Mutations in a nanobody designed against a PadR family regulator

The target was a DNA-binding PadR family transcriptional regulator.

Target sequence: MFGAGDLRFVILQLISEKPSHGYEIIKSIQERLGGMYAPSPGVVYPMLTMLEEMGHATVVSEGARKLYTITEEGSKALAENKAVVEALFARMDRTRTEQANDRAPQIERAVENFRMALRMKAGPLTTEQIHAITDIIDAAAKQIERV

Starting nanobody sequence: EVQLVESGGGLVQPGGSLRLSCAASGFTLSDATNSWVRQAPGKGLEWIGRITSDGFIRYNPSLKSLVTISRDNSKNTLYLQMNSLRAEDTATYYCAREDDDSSGLSGFLSGDTTYWGQGTTVTVSS

A model of the two together, with the target as the first chain:
């Protein structure tokens, strides 16, 4: 989705709009991408630690969670990289728009189930298995044409 | 040797939560795309989601509100967090390495090895 340096600017921009917990940042990114893509906590939390260590974010840790707030240094980094930040958010907006135009998430799910079924076949296939799989795929294609 | 080992399955009550782990060895998870898949007794496979090398996750739209996939690169371990579990979530859960970006059948047709874990069983029952 993004290069490593790109994600830190997305995070910085989000906390500049509203001080946020890590889970809120993940949810915000997911929502801006249209709901189907999300960054892993394993990518976001190390990035938040790096931003704190760089002095671009501060953390308030009273209780079970950490609240991240942008610093003046972080705001300066955003301003110095405004064109990059704008391009990143434009890409996120395009991704959201593409998902809104998605023909059928149900078809995507079915295709992924089919892919996984094929990938789960282990070892060399017999001639009989190859013929059976071919017949299944050919029949599905023919039936789709009739829909 | 490439291996994936799932753990964390067991009996859980409806409404409960469970976190599954998939420990990888013989390769670095962040260099690959990895997936979670499940199979309920007597049912076909159901794709849960995948995490790409850049750490972004694509979810099955029917499950996206119920599950969270994550990766801990320092432990080379993939996780599946499941919340608000129901009886229909009873299944064997597998993690898999998807070799290369073969969005089609090319990896399967070329005979490239697909790596699967042995699975971990989750039973949701009162």

All structures and binding effects described here were model predictions, and experiments might show something different.

The first design changed the binder's I to L at position 51 and F to W at position 56, both in CDR2. I51 had only grazed target S40, whereas F56 had rested against target M1, F2, L33, A38 and P39. Put simply, the pair was predicted to make the binder stick more tightly, and both mutations were carried forward. L51 remained marginal, while W56 kept the phenylalanine's contacts and added target I29 and Y37. The larger ring probably filled this mostly nonpolar patch better, although the two mutations were not separated.

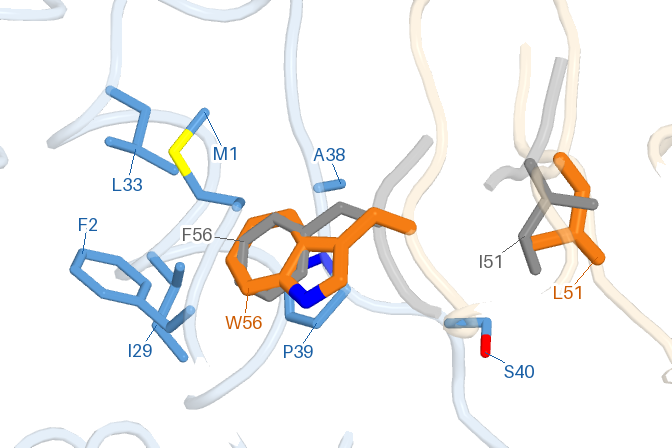
F to W at position 56 and I to L at position 51, with old side chains in gray, new ones in orange and target M1, F2, I29, L33, A38, P39 and S40 in blue. These views use one predicted model apiece and draw its polar contacts as dashes; the text counts only contacts that most of the models share.

The second design changed W to L at binder position 56, where the tryptophan had lain against target M1, F2, I29, L33 and Y37 through P39. In this variant, the binder's predicted hold was far weaker than that of the best design so far. No reliable bound arrangement emerged. Leucine is also nonpolar, so the patch probably needed the size and flat face of the ring as well.

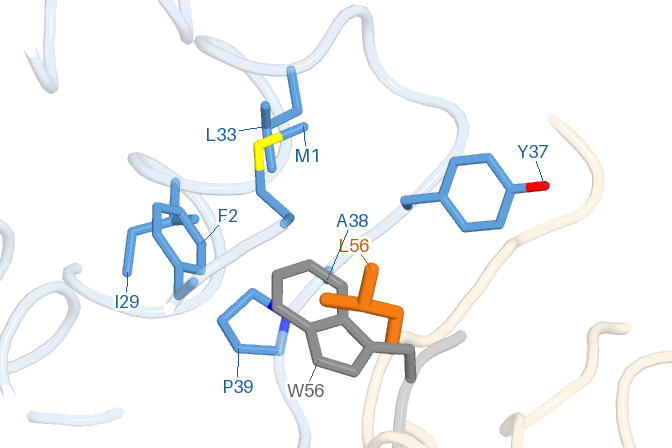
W to L at position 56, with target M1, F2, I29, L33 and Y37 through P39.

The third design changed R to K at position 50 in CDR2 and D to Q at position 101 in CDR3. Binder R50 had formed a salt bridge with target E112 near the like-charged target R115, and D101 had made no lasting contact. The mutations made no appreciable difference to computed binding and were not kept. K50 reproduced both charge interactions and Q101 stayed off the target, consistent with a conservative exchange.

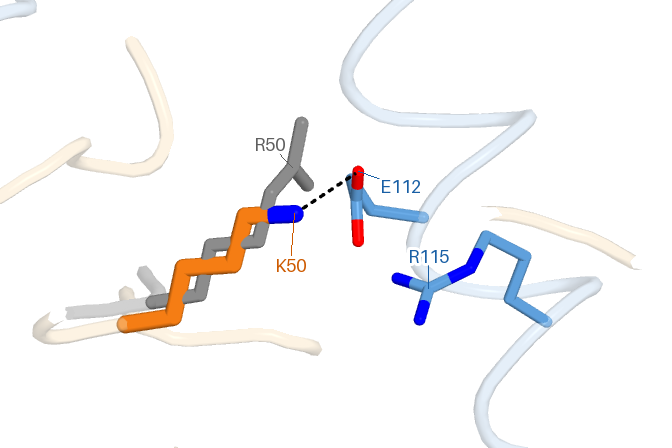
R to K at position 50, with target E112 and R115.

The fourth design changed R to A at position 58 in CDR2 and F to L at position 108 in CDR3. Binder R58 had leaned on and hydrogen-bonded to target Y37 and paired with target E108, while binder F108 had touched target L118 and L125. This variant was predicted to bind about as tightly as the best design so far and was set aside. A58 retained only packing against Y37, and L108 reached only L118, suggesting that the lost interactions contributed little overall.

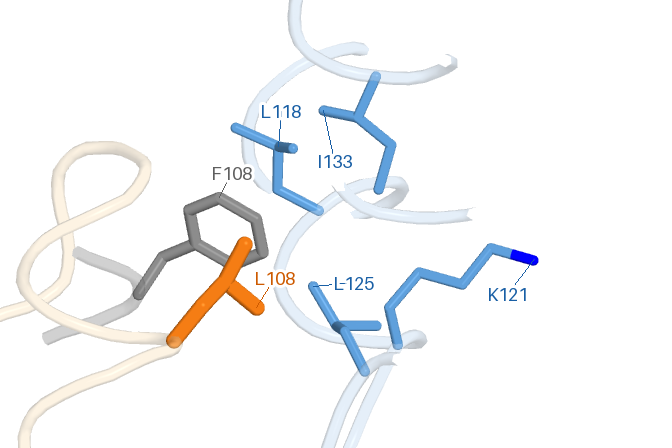
F to L at position 108, with target L118, K121, L125 and I133.

The fifth design combined W to L at position 56 with T to Y at position 114 in CDR3. Binder W56 had occupied the patch around target F2 and L33, and T114 had rested against target R119. In the prediction, this mutant looked like a large step backward. It could not be placed reliably on the target. L56 alone had behaved the same way, so little could be learned about Y114.

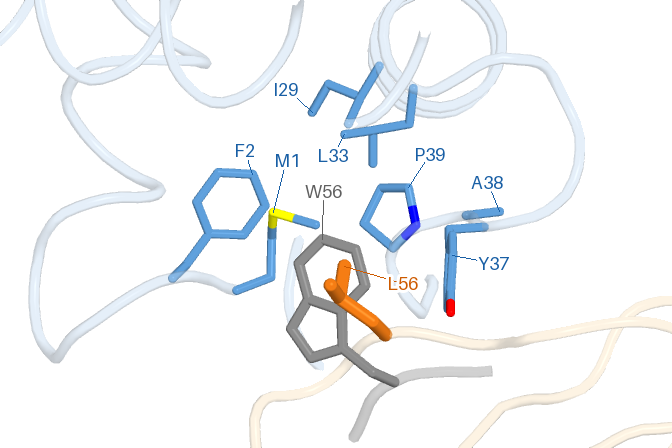
W to L at position 56, shown among target M1, F2, I29, L33 and Y37 through P39.

The sixth design changed D to N at position 54 and Y to R at position 59, both in CDR2. Binder D54 had brushed target M1 and V43, while Y59 had packed against target M36 and shared a backbone hydrogen bond with it. The pair was predicted to make the binder stick less tightly and was dropped. N54 stayed peripheral, R59 only skimmed target Q30 and M36, and binder K64 lost its contacts with target G34 and G35. Loosening along this target loop may have outweighed new contacts elsewhere, but neither mutation was tested alone.

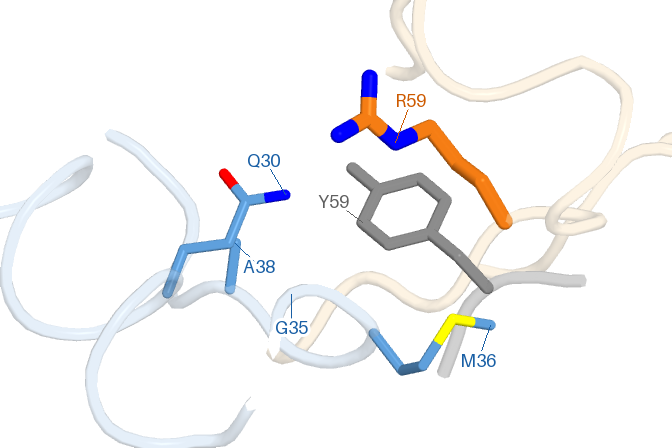
Y to R at position 59, with target Q30, G35, M36 and A38.

The seventh design changed W to P at position 56 and D to S at position 99 in CDR3. Binder W56 had covered the nonpolar patch, and D99 had formed a salt bridge with target R119. In this variant, the modelled hold on the target was far weaker, and no dependable complex was obtained. Proline lacks the broad aromatic surface and could also have distorted the CDR2 backbone, though a cost from S99 could not be excluded.

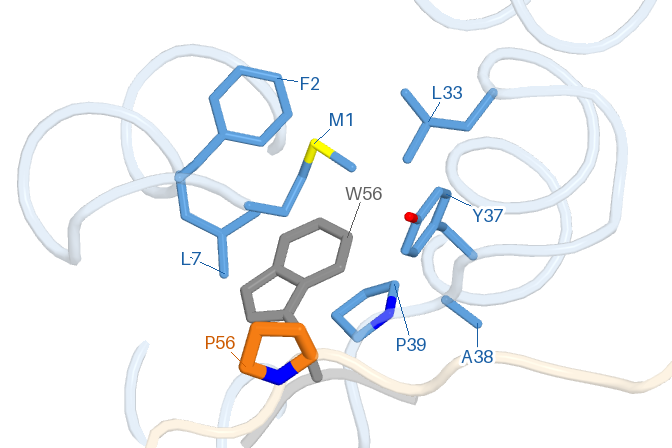
W to P at position 56, laid onto the earlier design's pose, with target M1, F2, L7, L33 and Y37 through P39.

The eighth design changed R to N at position 50 and D to E at position 99. Binder R50 and D99 had formed salt bridges with target E112 and R119, respectively. The mutations left predicted binding essentially unchanged and were not retained. Both bridges disappeared, leaving N50 at the edge of target R115 and E99 at the edge of R119. Either the bridges were worth little, or relief of the repulsion from R115 offset their loss.

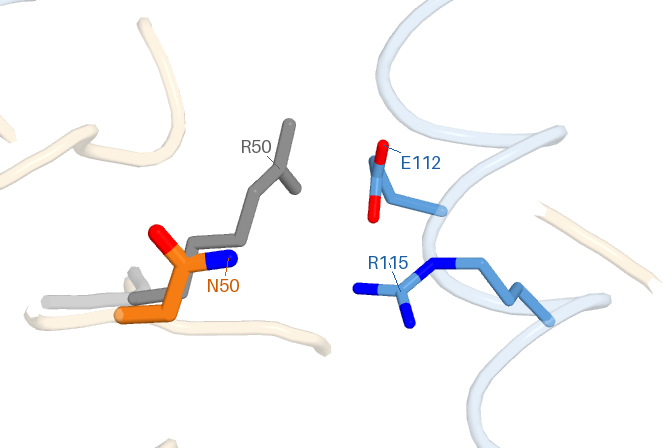
R to N at position 50, with target E112 and R115.

The ninth design changed G to W at position 104 and T to E at position 114, both in CDR3. Binder G104 had lightly touched target R115 and R119, and T114 had lain against R119. This variant was expected to bind about as tightly as the best design so far and was not kept. W104 packed against target R115 and L118, and E114 added a salt bridge to R119. The contacts did not explain the absence of a gain.

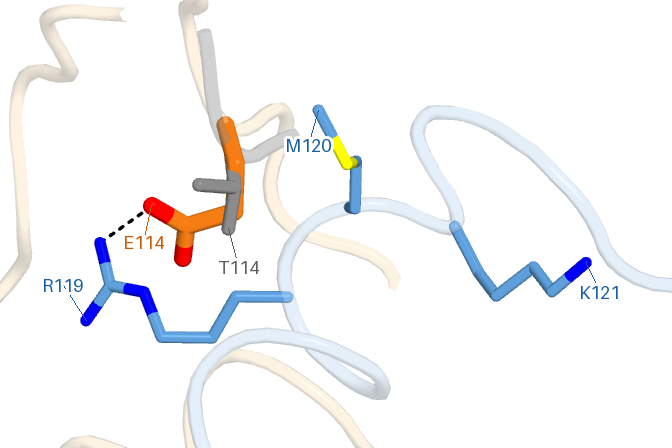
T to E at position 114, with target R119, M120 and K121.

The tenth design changed R to M at position 58 and T to V at position 114. Binder R58 had engaged target Y37 and E108, and T114 had contacted target R119. By prediction, the mutant looked neither better nor worse, and it was set aside. M58 gave up the polar bonds but lay against target M36 and Y37, while V114 still met R119. Nonpolar packing apparently sufficed at both positions.

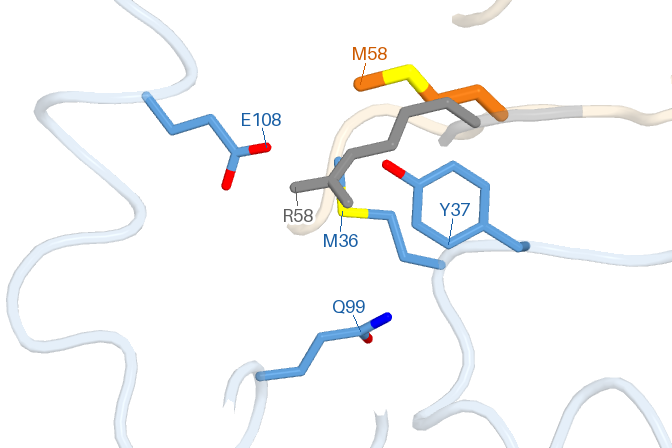
R to M at position 58, with target M36, Y37, Q99 and E108.

The eleventh design changed I to M at position 57 in CDR2. Binder I57 had touched target S40 and shared a backbone hydrogen bond with target A38. Put simply, the binder was predicted to stick much as before, and the mutation was not kept. M57 preserved both interactions and added packing against A38, while binder L45 lost a hydrogen bond to target N113. Position 57 seemed to act mainly through its backbone.

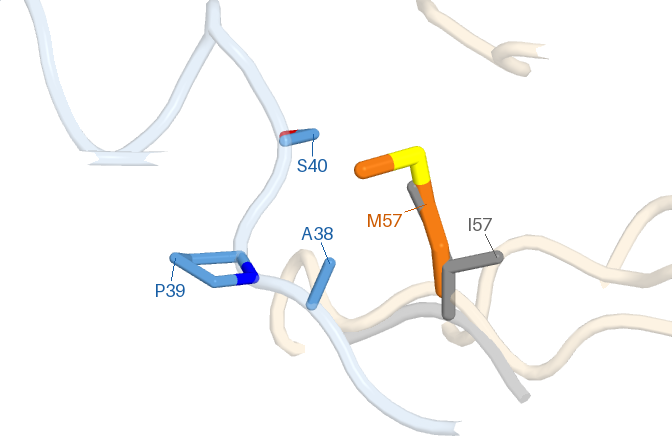
I to M at position 57, with target A38, P39 and S40.

The twelfth design changed F to W at binder position 108, where the phenylalanine had contacted target L118 and L125. In this variant, the predicted hold on the target was stronger, and W108 joined L51 and W56 in the best design so far. The new ring kept both leucine contacts and reached target R119, which binder L105 now also met. A broader ring probably covered more of the leucines and the nonpolar stem of the arginine.

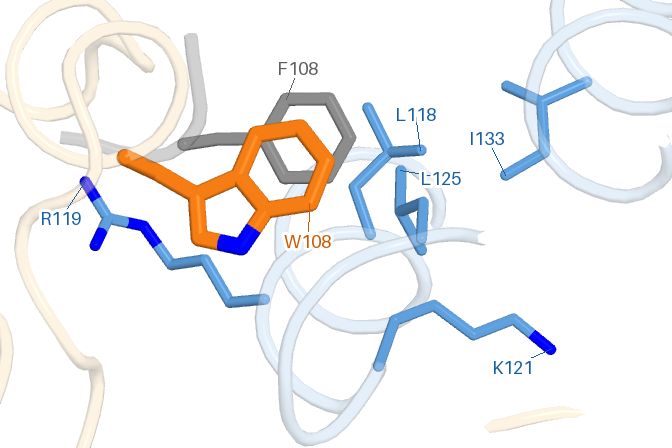
F to W at position 108, with target L118, R119, K121, L125 and I133.

The thirteenth design changed R to M at position 58 alone. In this background, binder R58 had packed against target M36 and Y37 and formed a salt bridge with target E108. The mutation made computed binding no different to speak of and was not adopted at this step. M58 kept the packing without the bridge, again suggesting that the charge was dispensable.

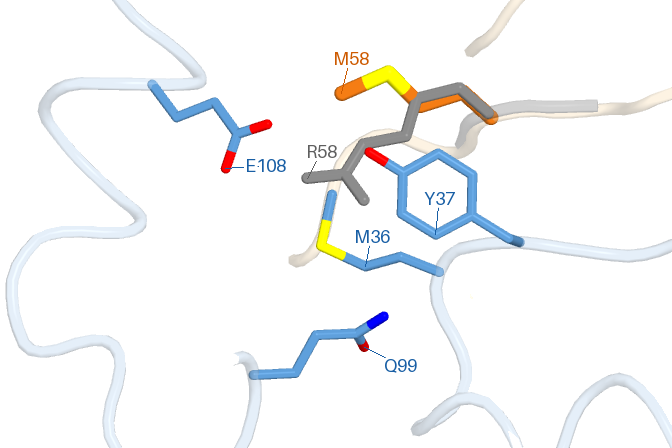
R to M at position 58, shown beside target M36, Y37, Q99 and E108.

The fourteenth design combined T to N at position 52 in CDR2 with R to M at position 58. Binder T52 had made no persistent target contact, while R58 had engaged target M36, Y37 and E108. In the prediction, this mutant looked like an improvement, and both mutations were carried forward. M58 packed against those same residues, and binder framework residues W47 and P61 gained contact with target R109, although binder Y94 left target M120. Because M58 alone had been neutral, the gain pointed to N52, by itself or together with M58. N52 made no steady contact either, so its effect may have been indirect, perhaps through loop shape.

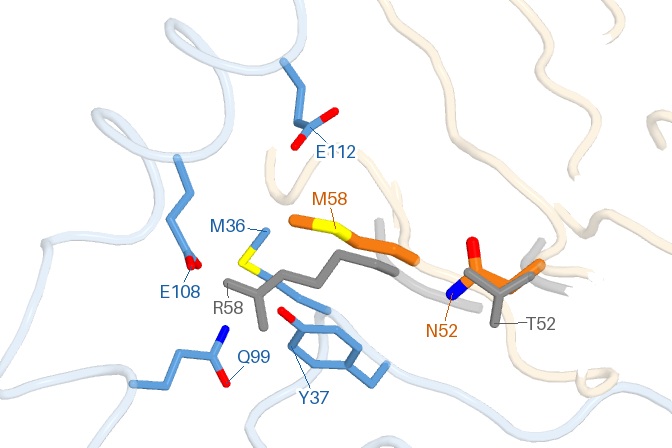
R to M at position 58 and T to N at position 52, with target M36, Y37, Q99, E108 and E112.

The fifteenth design changed G to E at binder position 104, where the glycine backbone had by then formed hydrogen bonds with target R115 and R119. The mutation was predicted to make the binder stick less tightly than the best design so far and was dropped. E104 only grazed R119, and binder E98 and D99 lost their salt bridges to that residue, although binder S102 gained a hydrogen bond to it. Tryptophan had been tolerated here in a different background, so bulk alone seemed an unlikely cause. Another negative charge may have rearranged an already acidic loop.

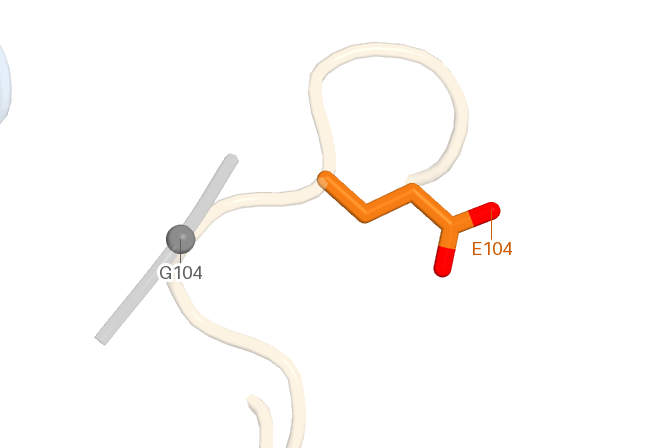
G to E at position 104, with the old binder laid onto the new pose and no target residue near enough to be drawn.

The sixteenth design changed L to Q at binder position 51, where the leucine had made only glancing contact with target S40. In this variant, the modelled hold was weaker, and L51 was retained. Q51 met S40 just as lightly, while binder W47 lost target R109 and binder Y94 regained target M120. These contacts offered no clear explanation, but a nonpolar residue here may have supported CDR2 from within.

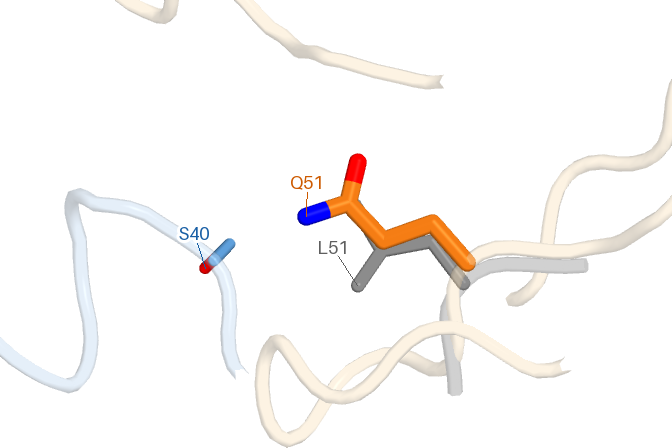
L to Q at position 51, with target S40.

The seventeenth design changed W to S at position 56 and M to Y at position 58. Binder W56 had contacted target M1, F2, I29, L33, A38 and P39, and M58 had contacted target M36, Y37 and E108. The mutations made predicted binding far weaker and were discarded. Both new residues packed only against Y37. Emptying the nonpolar patch was the likely cause, in line with the leucine result, although Y58 was not tested separately.

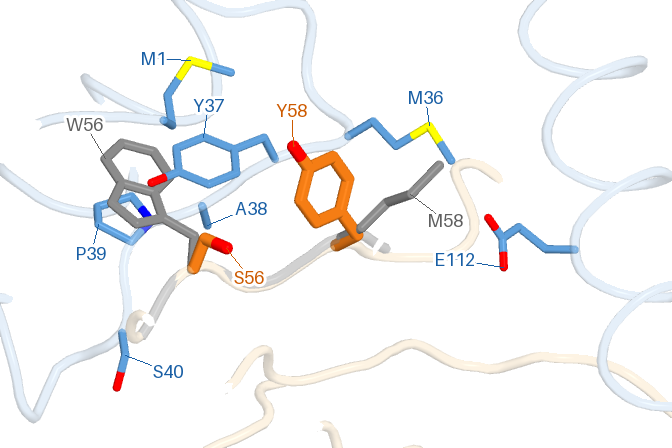
W to S at position 56 and M to Y at position 58, with target M1, M36 through S40, and E112.

The eighteenth design changed W to Y at position 56 and I to L at position 57. Binder W56 had filled the nonpolar patch, while I57 had bonded to the backbone of target A38 and touched target S40. This variant was predicted to bind far less tightly than the best design so far. L57 preserved the isoleucine's interactions. Y56 touched target M1, P39 and V43 and hydrogen-bonded to the backbone of target F2, but missed I29 and L33. The smaller, hydroxyl-bearing ring probably suited the patch poorly, though L57 may have contributed.

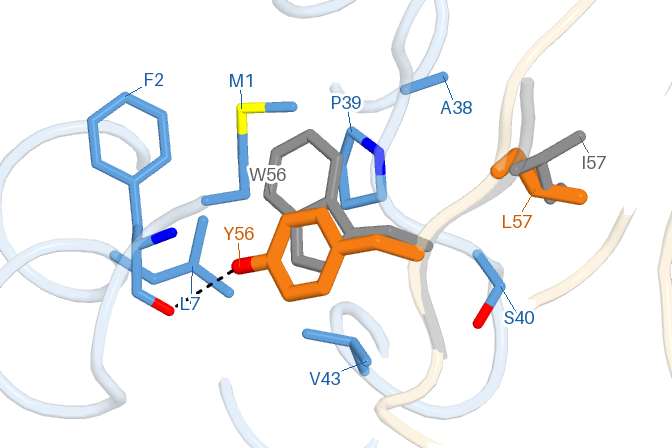
W to Y at position 56 and I to L at position 57, with target M1, F2, L7, A38, P39, S40 and V43.

The fourteenth design was the best overall. It carried I to L at position 51, T to N at position 52, F to W at position 56, R to M at position 58 and F to W at position 108. It was predicted to bind far better than the starting nanobody, with a confidently modelled interface.

Final sequence: EVQLVESGGGLVQPGGSLRLSCAASGFTLSDATNSWVRQAPGKGLEWIGRLNSDGWIMYNPSLKSLVTISRDNSKNTLYLQMNSLRAEDTATYYCAREDDDSSGLSGWLSGDTTYWGQGTTVTVSS

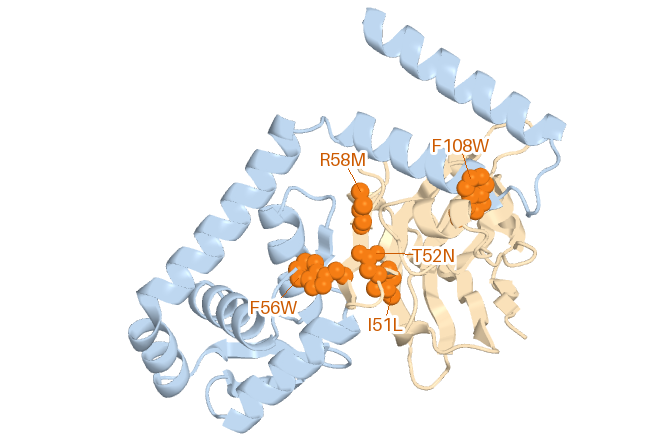
The final complex, with the target in pale blue, the binder in pale orange and the side chains that differ from the start as orange spheres.

Overall, the predictions favored tryptophan at binder position 56, against target M1, F2, I29, L33, A38 and P39, and at position 108, against target L118, R119 and L125. They also favored a nonpolar residue at binder position 51, N52 alongside M58, and intact backbone pairing of binder G55, I57 and Y59 with target S40, A38 and M36. Binder framework residues V37, L45, W47 and W116 supplied nonpolar contacts around target M116 but were never varied, while binder E98, D99 and the G104 backbone engaged the region of target R115 and R119. Binder positions 50, 58 and 114 tolerated several side chains, and adding or removing their salt bridges brought no evident change by itself. The predictions argued against glutamate at position 104, glutamine at position 51, the combination of N54 and R59, and above all replacing W56, since every design that did so fared far worse.